The surface that the binder covers on its target, a DUF4402 domain-containing protein from Caulobacteraceae, consists mainly of β-strands, where arginines lie among acidic, polar and small nonpolar side chains. The binder, a minibinder of 87 residues, rests its first and third helices against these strands. No experiment underlies this account, and both the structures and the effects on binding are computed predictions.

Target sequence: MRSSWVVVAVMALLSLAACERRDAATPTSTPEATFQHRLSGDISGDYRPTGDASIQPVASLFIGQVEAFAAWEGGSRASPPLILSLTGPQGEVTVLPDAYVVTDDRIQMRGSAPGMGPVELSARIDQGALATARRNLGDQTPVVTGTVSVNGRRTSFTLSWWGGD

Starting binder sequence: GRLSPEEAERRFEEIMEEMDRAFEENPAEERRDGPSPASAAALIAAIAPLAERLEALAELMPEDSIIRAAAHFNRDYLRFDRERLQR

A model of the two together, with the target as the first chain:
């Protein structure tokens, strides 16, 4: 019933899969390790444009709980830890991460927007502003500030914490 | 090594702050297929030395360090942009 041979076989299969994932034959910085987070605080929530949203391409950024980052890095695709929504010519487009590096102070994300092309996002997180927004309903102080590149065109953006999600 | 964790974090933040400024100071001119070649080249020229400094710092870090991940991430960014400029 508690056969150690069954446990060994499962571990061996997992080892083979892990080896195939880490094949170093890929010539450039293939992002095998490019889903990483280092979070000590809670940055989760729904972030939406500060002020007039019509002047920037970012419609929203959802940031999940730390468990979503850990699950994504472990291979789960059920609960994306980052969901970027962009305003495109045919309406809003959702971008999921193909790579990210996230800390309490910064978000870097890469993805692809259907019909719009490659997306790169680089932003800072103002922890002081976030703490204020969590304490004061309706606070519009910018929390996430940075740039997003959509098919090579880089544009600045600022987002406030909406908190309601 | 000799690099303390506090010094590593300080260098990392300095490089990333310079990178933020480079992104902000090098807006892309809009074209049908993306930024103009001149504006794309200016951004690459601004980012490339920073990415090199970040890689040098990353070589001093453990394999699972966030600094190493950031270095790999930014190296991939430069490769994409260079390839887009070339046919």
């Amino acid at each position: 019933m508690r056969s150690s041979w069954v446990v060994v076989a499962v571990m061996a299969l997992l080892s083979l899969a892990a080896c195939e994932r880490r094949d170093a034959a890929t010539p450039t910085s293939t992002p095998e390790a490019t889903f990483q987070h280092r979070l000590s605080g809670d940055i989760s929530g729904d972030y939406r444009p500060t002020g007039d949203a019509s002047i920037q391409p970012v419609a929203s950024l959802f940031i999940g709980q730390v468990e979503a980052f850990a699950a994504w890095e472990g291979g789960s695709r059920a609960s994306p830890p980052l969901i970027l929504s962009l305003t495109g010519p045919q309406g809003e487009v959702t971008v999921l991460p193909d790579a990210y590096v996230v800390t309490d102070d910064r978000i870097q994300m890469r993805g692809s927007a259907p019909g719009m092309g490659p997306v790169e996002l680089s932003a800072r997180i103002d922890q002081g502003a976030l703490a204020t927004a969590r304490r004061n309903l309706g606070d519009q102080t910018p929390v996430v500030t940075g740039t997003v590149s959509v098919n090579g065109r880089r544009t600045s953006f600022t987002l406030s914490w909406w908190g309601g999600d | 090594g000799r690099l303390s964790p506090e010094e590593a974090e300080r260098r990392f933040e300095e490089i990333m702050e310079e990178m933020d400024r480079a992104f902000e100071e090098n807006p892309a001119e809009e074209r049908r297929d993306g930024p103009s070649p001149a504006s794309a080249a200016a951004l690459i020229a601004a980012i490339a030395p920073l990415a090199e400094r970040l890689e040098a710092l990353a070589e001093l870090m453990p394999e699972d360090s966030i600094i190493r991940a950031a270095a790999h991430f930014n190296r991939d960014y430069l490769r994409f942009d260079r390839e887009r400029l070339q046919r």

Each round edits the parent sequence, meaning the best design up to that point. All edited positions belong to the binder.

In the first round, A70Q is likely a wash, and the parent sequence stays as it is. A70, on helix 3, only grazes target V101 and Q108. Glutamine reaches far enough to rest on V101, but hydrogen bonds from binder N74 to target Q108 and from binder Y77 to target R154 disappear, which may cancel the benefit.

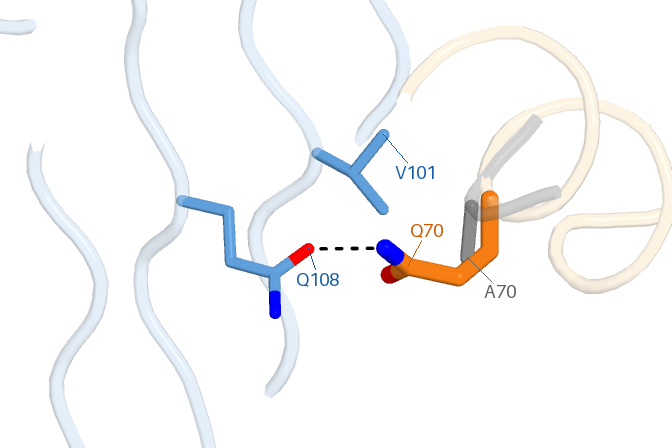
A70Q beside target V101 and Q108, with the old side chain in gray, the new one in orange and target residues in blue. These views use one predicted model apiece and draw its polar contacts as dashes; the text follows the consensus of the predictions, so the two can differ.

I66T, in round two, yields a binder predicted to grip the target far less firmly than the parent sequence. On helix 3, I66 nestles against target Q36, H37, R38 and V101. The smaller, more polar threonine exchanges this packing for a hydrogen bond to Q36, apparently a poor trade, and binder N74 loses its bond to target Q108.

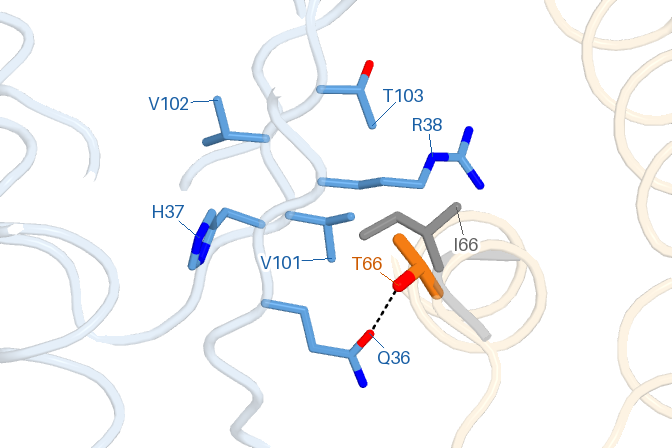
I66T among target Q36, H37, R38 and V101.

Round three assesses F80R, whose modelled binding is stronger than that of the parent sequence, so the edit is carried forward. F80, on helix 3, scarcely reaches target E120, whereas arginine lies against target R110. Despite their like charges, arginines can stack their flat ends, and a polar side chain may suit this charged patch better than an underused aromatic ring.

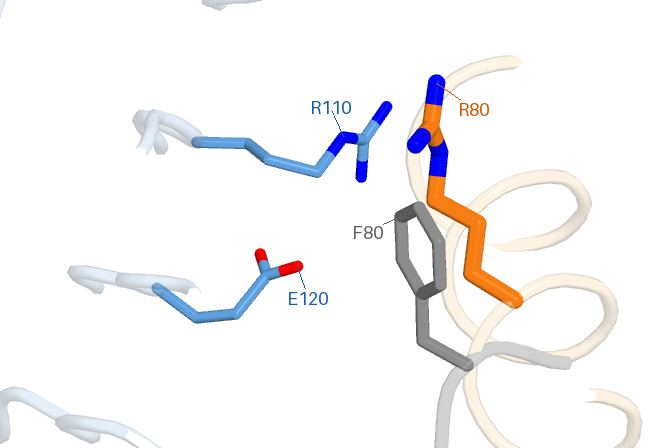
F80R near target R110 and E120.

In round four, M16L is predicted to reduce affinity sharply. M16, on helix 1, leans on target R106, and leucine keeps that contact while adding a backbone hydrogen bond. The contacts do not explain the loss, although branched leucine may fit less easily than flexible methionine.

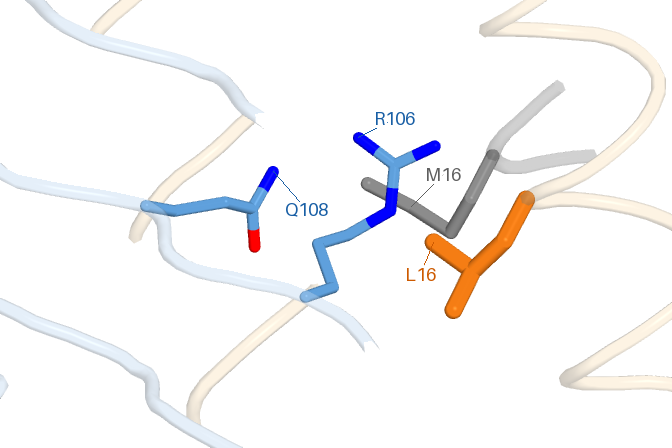
M16L beside target R106 and Q108.

Round five tests I66Y, and the computed verdict is a large loss. Tyrosine meets target R38 and T103 but gives up the contacts of isoleucine with target Q36, H37 and V101. Extra bulk seems no substitute for a shape that fits the site.

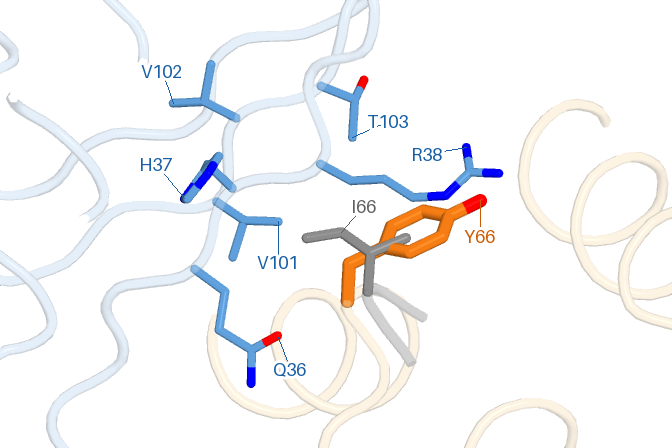
I66Y with target Q36, H37, R38, V101 and T103.

With Y77E in place in round six, the binder is expected to outperform the parent sequence, and it becomes the new parent. Y77, on helix 3, rests on target E120 and hydrogen-bonds to target R154. Glutamate gives up that bond but lies against target R110 and forms a salt bridge with it. This attraction plausibly outweighs the repulsion from E120, which remains close.

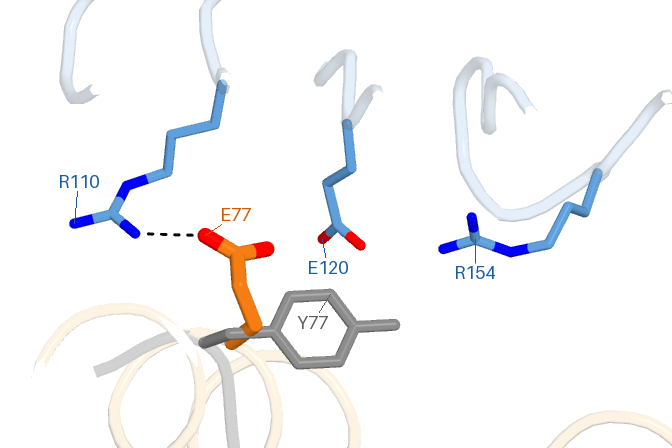
Y77E among target R110, E120 and R154.

Round seven repeats I66T on the updated parent sequence, where it is likely a setback. Threonine now hydrogen-bonds to target R38 and touches target T103, again in place of the broader packing of isoleucine. Binder E77 gains a salt bridge to target R154, but binder D20, F23 and P35 each lose packing, and the new contacts apparently fail to compensate.

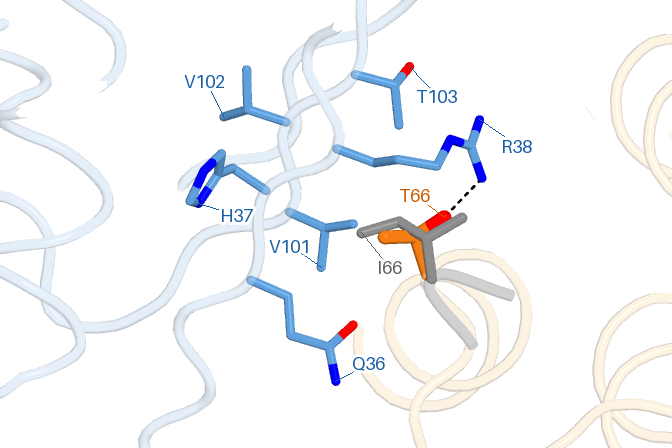
I66T with target Q36, R38, V101 and T103.

A70Q, revisited in round eight, yields a binder predicted to hold the target less firmly than the parent sequence. Where alanine only brushes target V101, glutamine settles against it and hydrogen-bonds to target Q108. However, binder N74 loses its own bond to Q108, binder E77 its packing against target R110, and binder F23 its contact with target S122. Despite some new contacts elsewhere, glutamine seems to displace more than it contributes here.

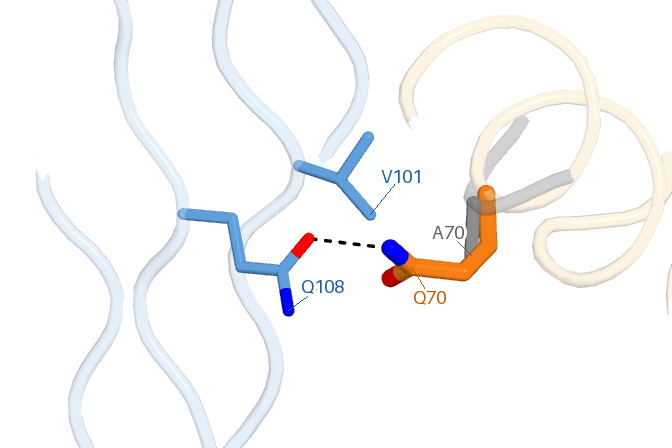
A70Q next to target V101 and Q108.

Round nine assesses R32V, I66E and A69S together, and computed binding is much weaker than that of the parent sequence. Loop position 32 has no lasting contact with the target in either form. On helix 3, S69 adds a hydrogen bond to target Q36, while E66 forms a salt bridge with target R38 but abandons target Q36, H37 and V101. Lost packing at position 66 would fit the earlier rounds, though the edits are not separated.

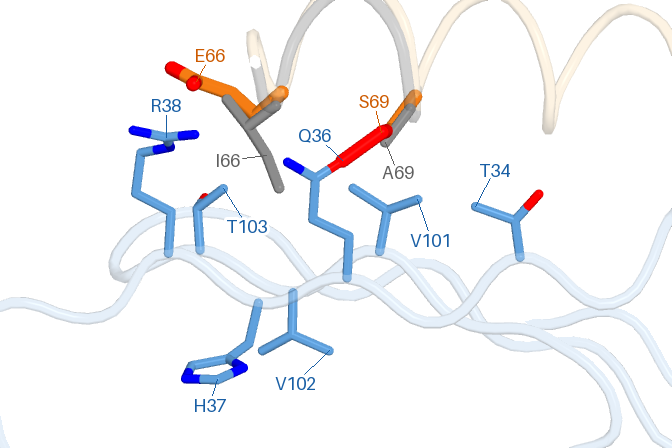
I66E and A69S near target Q36, H37, R38 and T103.

In round ten, the combination of E9Q, E13M and D64S is predicted to reduce affinity greatly. In the parent sequence, E9 and E13 of helix 1 form salt bridges with target R38 and R106 respectively, and loop residue D64 has a backbone hydrogen bond to target Q36. The variant cannot be placed reliably on the target, so its contacts are unknown. Removing these acidic groups probably weakens attraction to the arginine-rich surface.

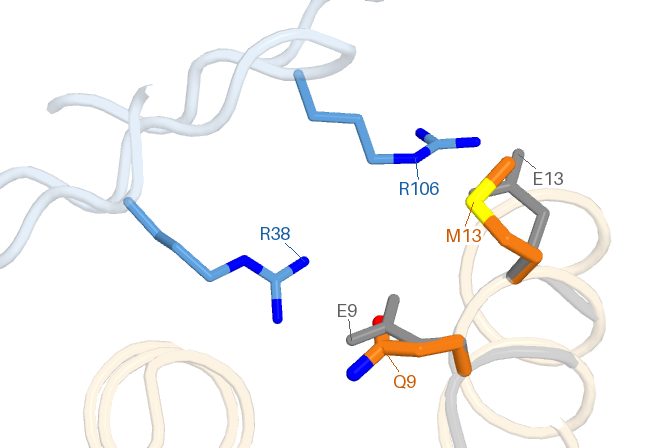
E13M and E9Q near target R38 and R106, with the variant laid onto the earlier design's pose.

Round eleven tests E13L alone, and the predicted verdict is a heavy loss. Leucine cannot replace the salt bridge to target R106 and only skims target R38, while the binder adopts a different pose. This suggests that the charge at position 13 helps to locate helix 1.

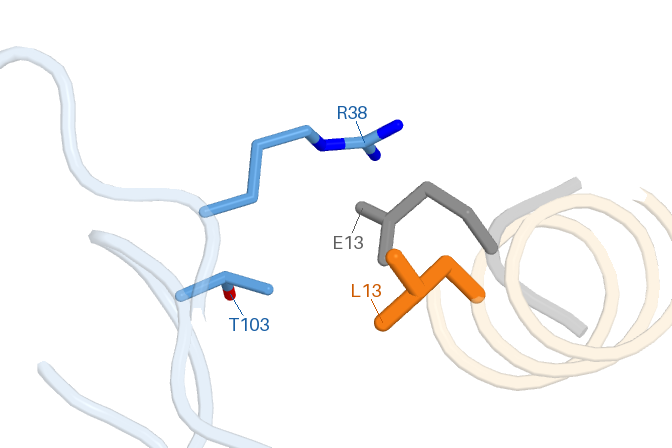
E13L near target R38 and T103, with the old binder laid onto the new pose.

With M16N, F23L and D81H in place in round twelve, the binder is expected to underperform the parent sequence. N16 still lies against target R106, and H81 removes a negative charge from helix 3 near target E120. On helix 1, however, leucine hardly reaches target S122, T147 and R154, which the F23 ring covers. That thinner contact may contribute, as may a lost salt bridge between binder E24 and target R124, but no single edit can be blamed.

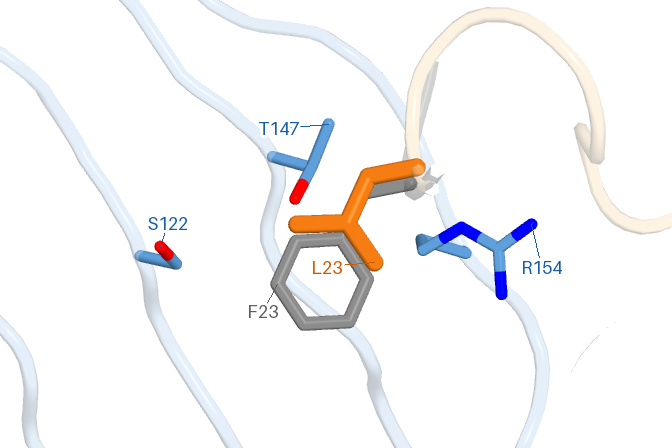
F23L facing target S122, T147 and R154.

In round thirteen, F73W is likely a major setback. Both rings extend from helix 3 onto target A99, Y100, V101, Q108, M109 and R110, so the local contacts offer no explanation. Elsewhere, binder R80 gains a salt bridge to target E120, while binder D20, F23 and D64 each lose a contact. The larger ring may disturb how the rest of the binder sits.

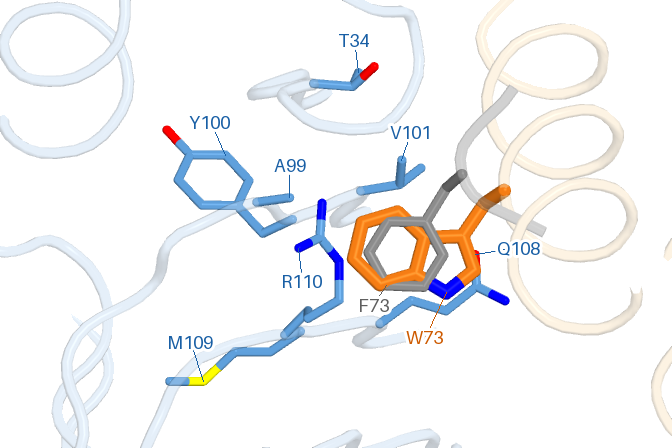
F73W against target A99, Y100, V101, Q108, M109 and R110.

Round fourteen combines A70Q, N74E and E77Y, yielding a binder predicted to grip more firmly than the parent sequence, and all three edits are carried forward. Unlike the marginal alanine, Q70 hydrogen-bonds to target T103 and engages target Q108 through packing and a backbone hydrogen bond. E74, also on helix 3, keeps the bond that asparagine makes to Q108 and adds one to target S122. The restored Y77 gives up the salt bridge to target R110 but spreads across target E120, S122, S149 and R154, hydrogen-bonding to target T147 and the S149 backbone.

The pose shifts as well, so that binder H72 bonds to target E32 while binder D20 loses its salt bridge to target R106. Since neither Q70 nor Y77 is favored in the earlier single comparisons, their value may depend on E74 and the shifted pose. The credit belongs to the combination.

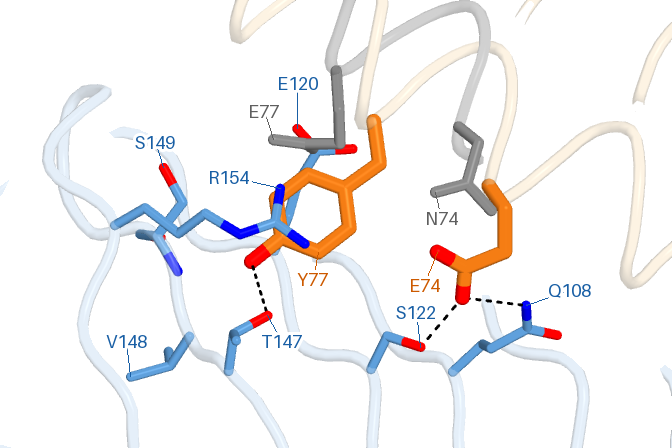
E77Y and N74E with target Q108, E120, S122, T147, S149 and R154, the old binder laid onto the new pose.

Round fifteen assesses M61Q, A69Y and E74W, and modelled binding is far weaker than that of the parent sequence. Loop residue M61 has no stable target contact, but A69 sits against target V101 with a backbone hydrogen bond to target E32, and E74 bonds to target Q108 and S122. No dependable bound arrangement emerges for the variant, so crowding by the large rings and loss of the E74 bonds are only possible causes.

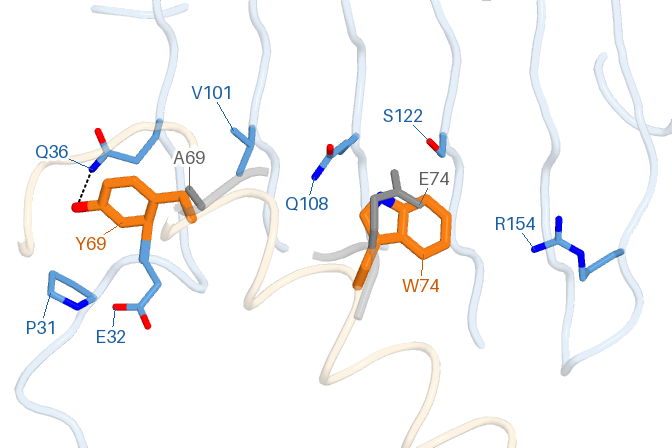
A69Y and E74W with target E32, V101, Q108 and S122.

In round sixteen, F23M, F73G and R87Y are together predicted to lower affinity markedly. Methionine preserves the contact of F23 with target R154, and terminal position 87 makes no steady contact either way. Glycine removes the ring that covers target Q108, M109 and R110, and binder Q70 and Y77 also lose contacts. The vacated space and the low helix propensity of glycine make F73G the likeliest cause, although it is not tested alone.

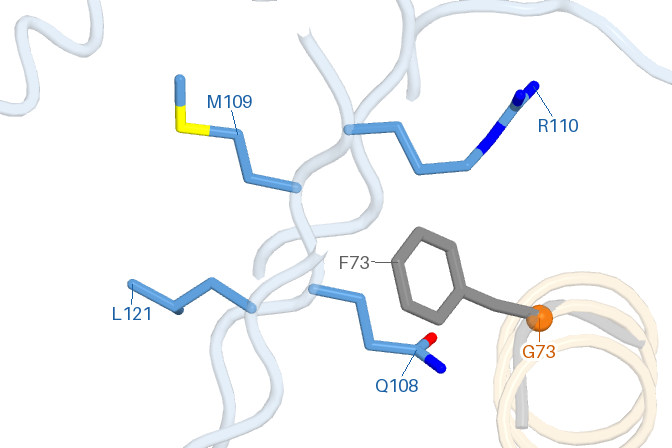
F73G beside target Q108, M109 and R110.

Round seventeen tests R68K, and the computed verdict is roughly neutral, leaving the parent sequence unchanged. R68, on helix 3, only brushes target E32, and lysine has no persistent target contact. Exchanging one positive side chain for another at the edge of the interface appears to matter little.

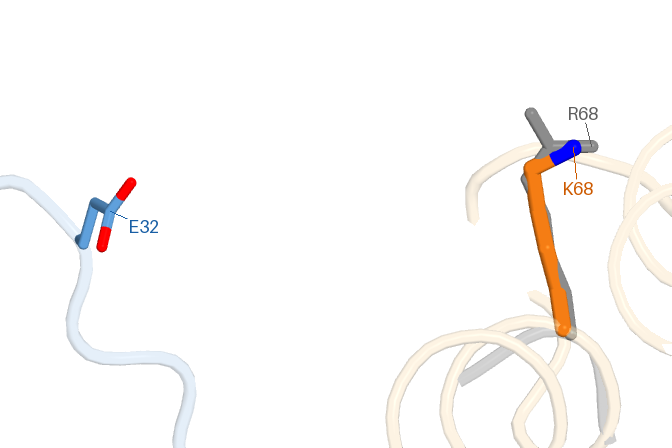
R68K near target E32.

With I66Y, A69Y and Q70Y in place in round eighteen, the binder is expected to fall far short of the parent sequence. Y70 retains the hydrogen bonds of glutamine and packs more widely. Yet Y66 loses target Q36 and V101, Y69 reaches Q36 but lacks the backbone bond to target E32, and binder H72 also parts from E32. The clustered rings may be too bulky for this stretch of helix 3, though their individual effects are unresolved.

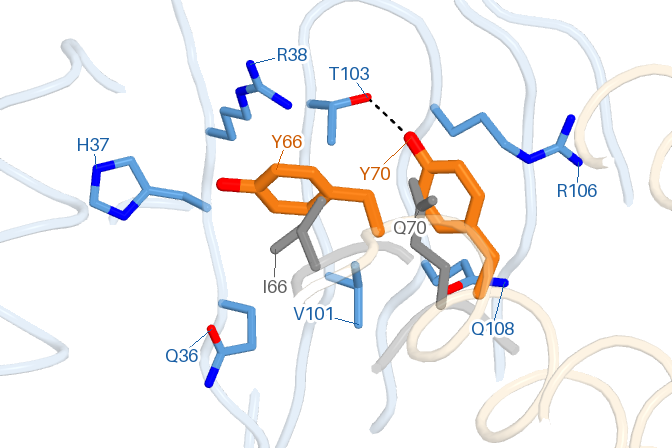
Q70Y and I66Y among target H37, R38, V101, T103, R106 and Q108.

The best design overall comes from round fourteen and differs from the start by A70Q, N74E and F80R, with position 77 returned to tyrosine. Its interface is modelled with confidence, and it is predicted to bind far better than the starting design.

Final binder sequence: GRLSPEEAERRFEEIMEEMDRAFEENPAEERRDGPSPASAAALIAAIAPLAERLEALAELMPEDSIIRAQAHFERDYLRRDRERLQR

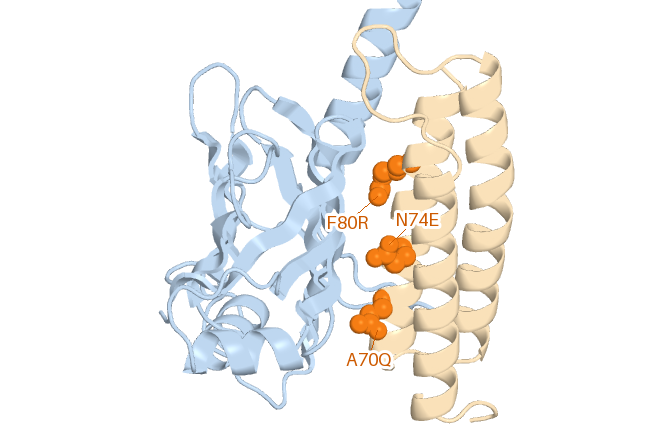
The whole final complex, with the target in pale blue, the binder in pale orange and the side chains that differ from the start as orange spheres.

Against this target, the predictions favor a binder whose helix 3 carries closely fitted nonpolar side chains: isoleucine at position 66 against target Q36, H37, R38 and V101, and phenylalanine at 73 over target Q108, M109 and R110. Around them, they favor a small residue at 69 and the combination of Q70, E74 and Y77, which hydrogen-bonds across the target strands. Arginine suits position 80, where it pairs with target E120 in the final complex. On helix 1, the favored design keeps acidic E13 and D20 opposite target R106 and R124, with flexible M16 against R106 and aromatic F23 against target R154.

The predictions discourage removing the charge at binder position 13, substituting leucine at 16, resizing the ring at 73, and crowding helix 3 with further aromatic residues. Most consistently, they discourage replacing I66, even when the replacement offers a new hydrogen bond or salt bridge.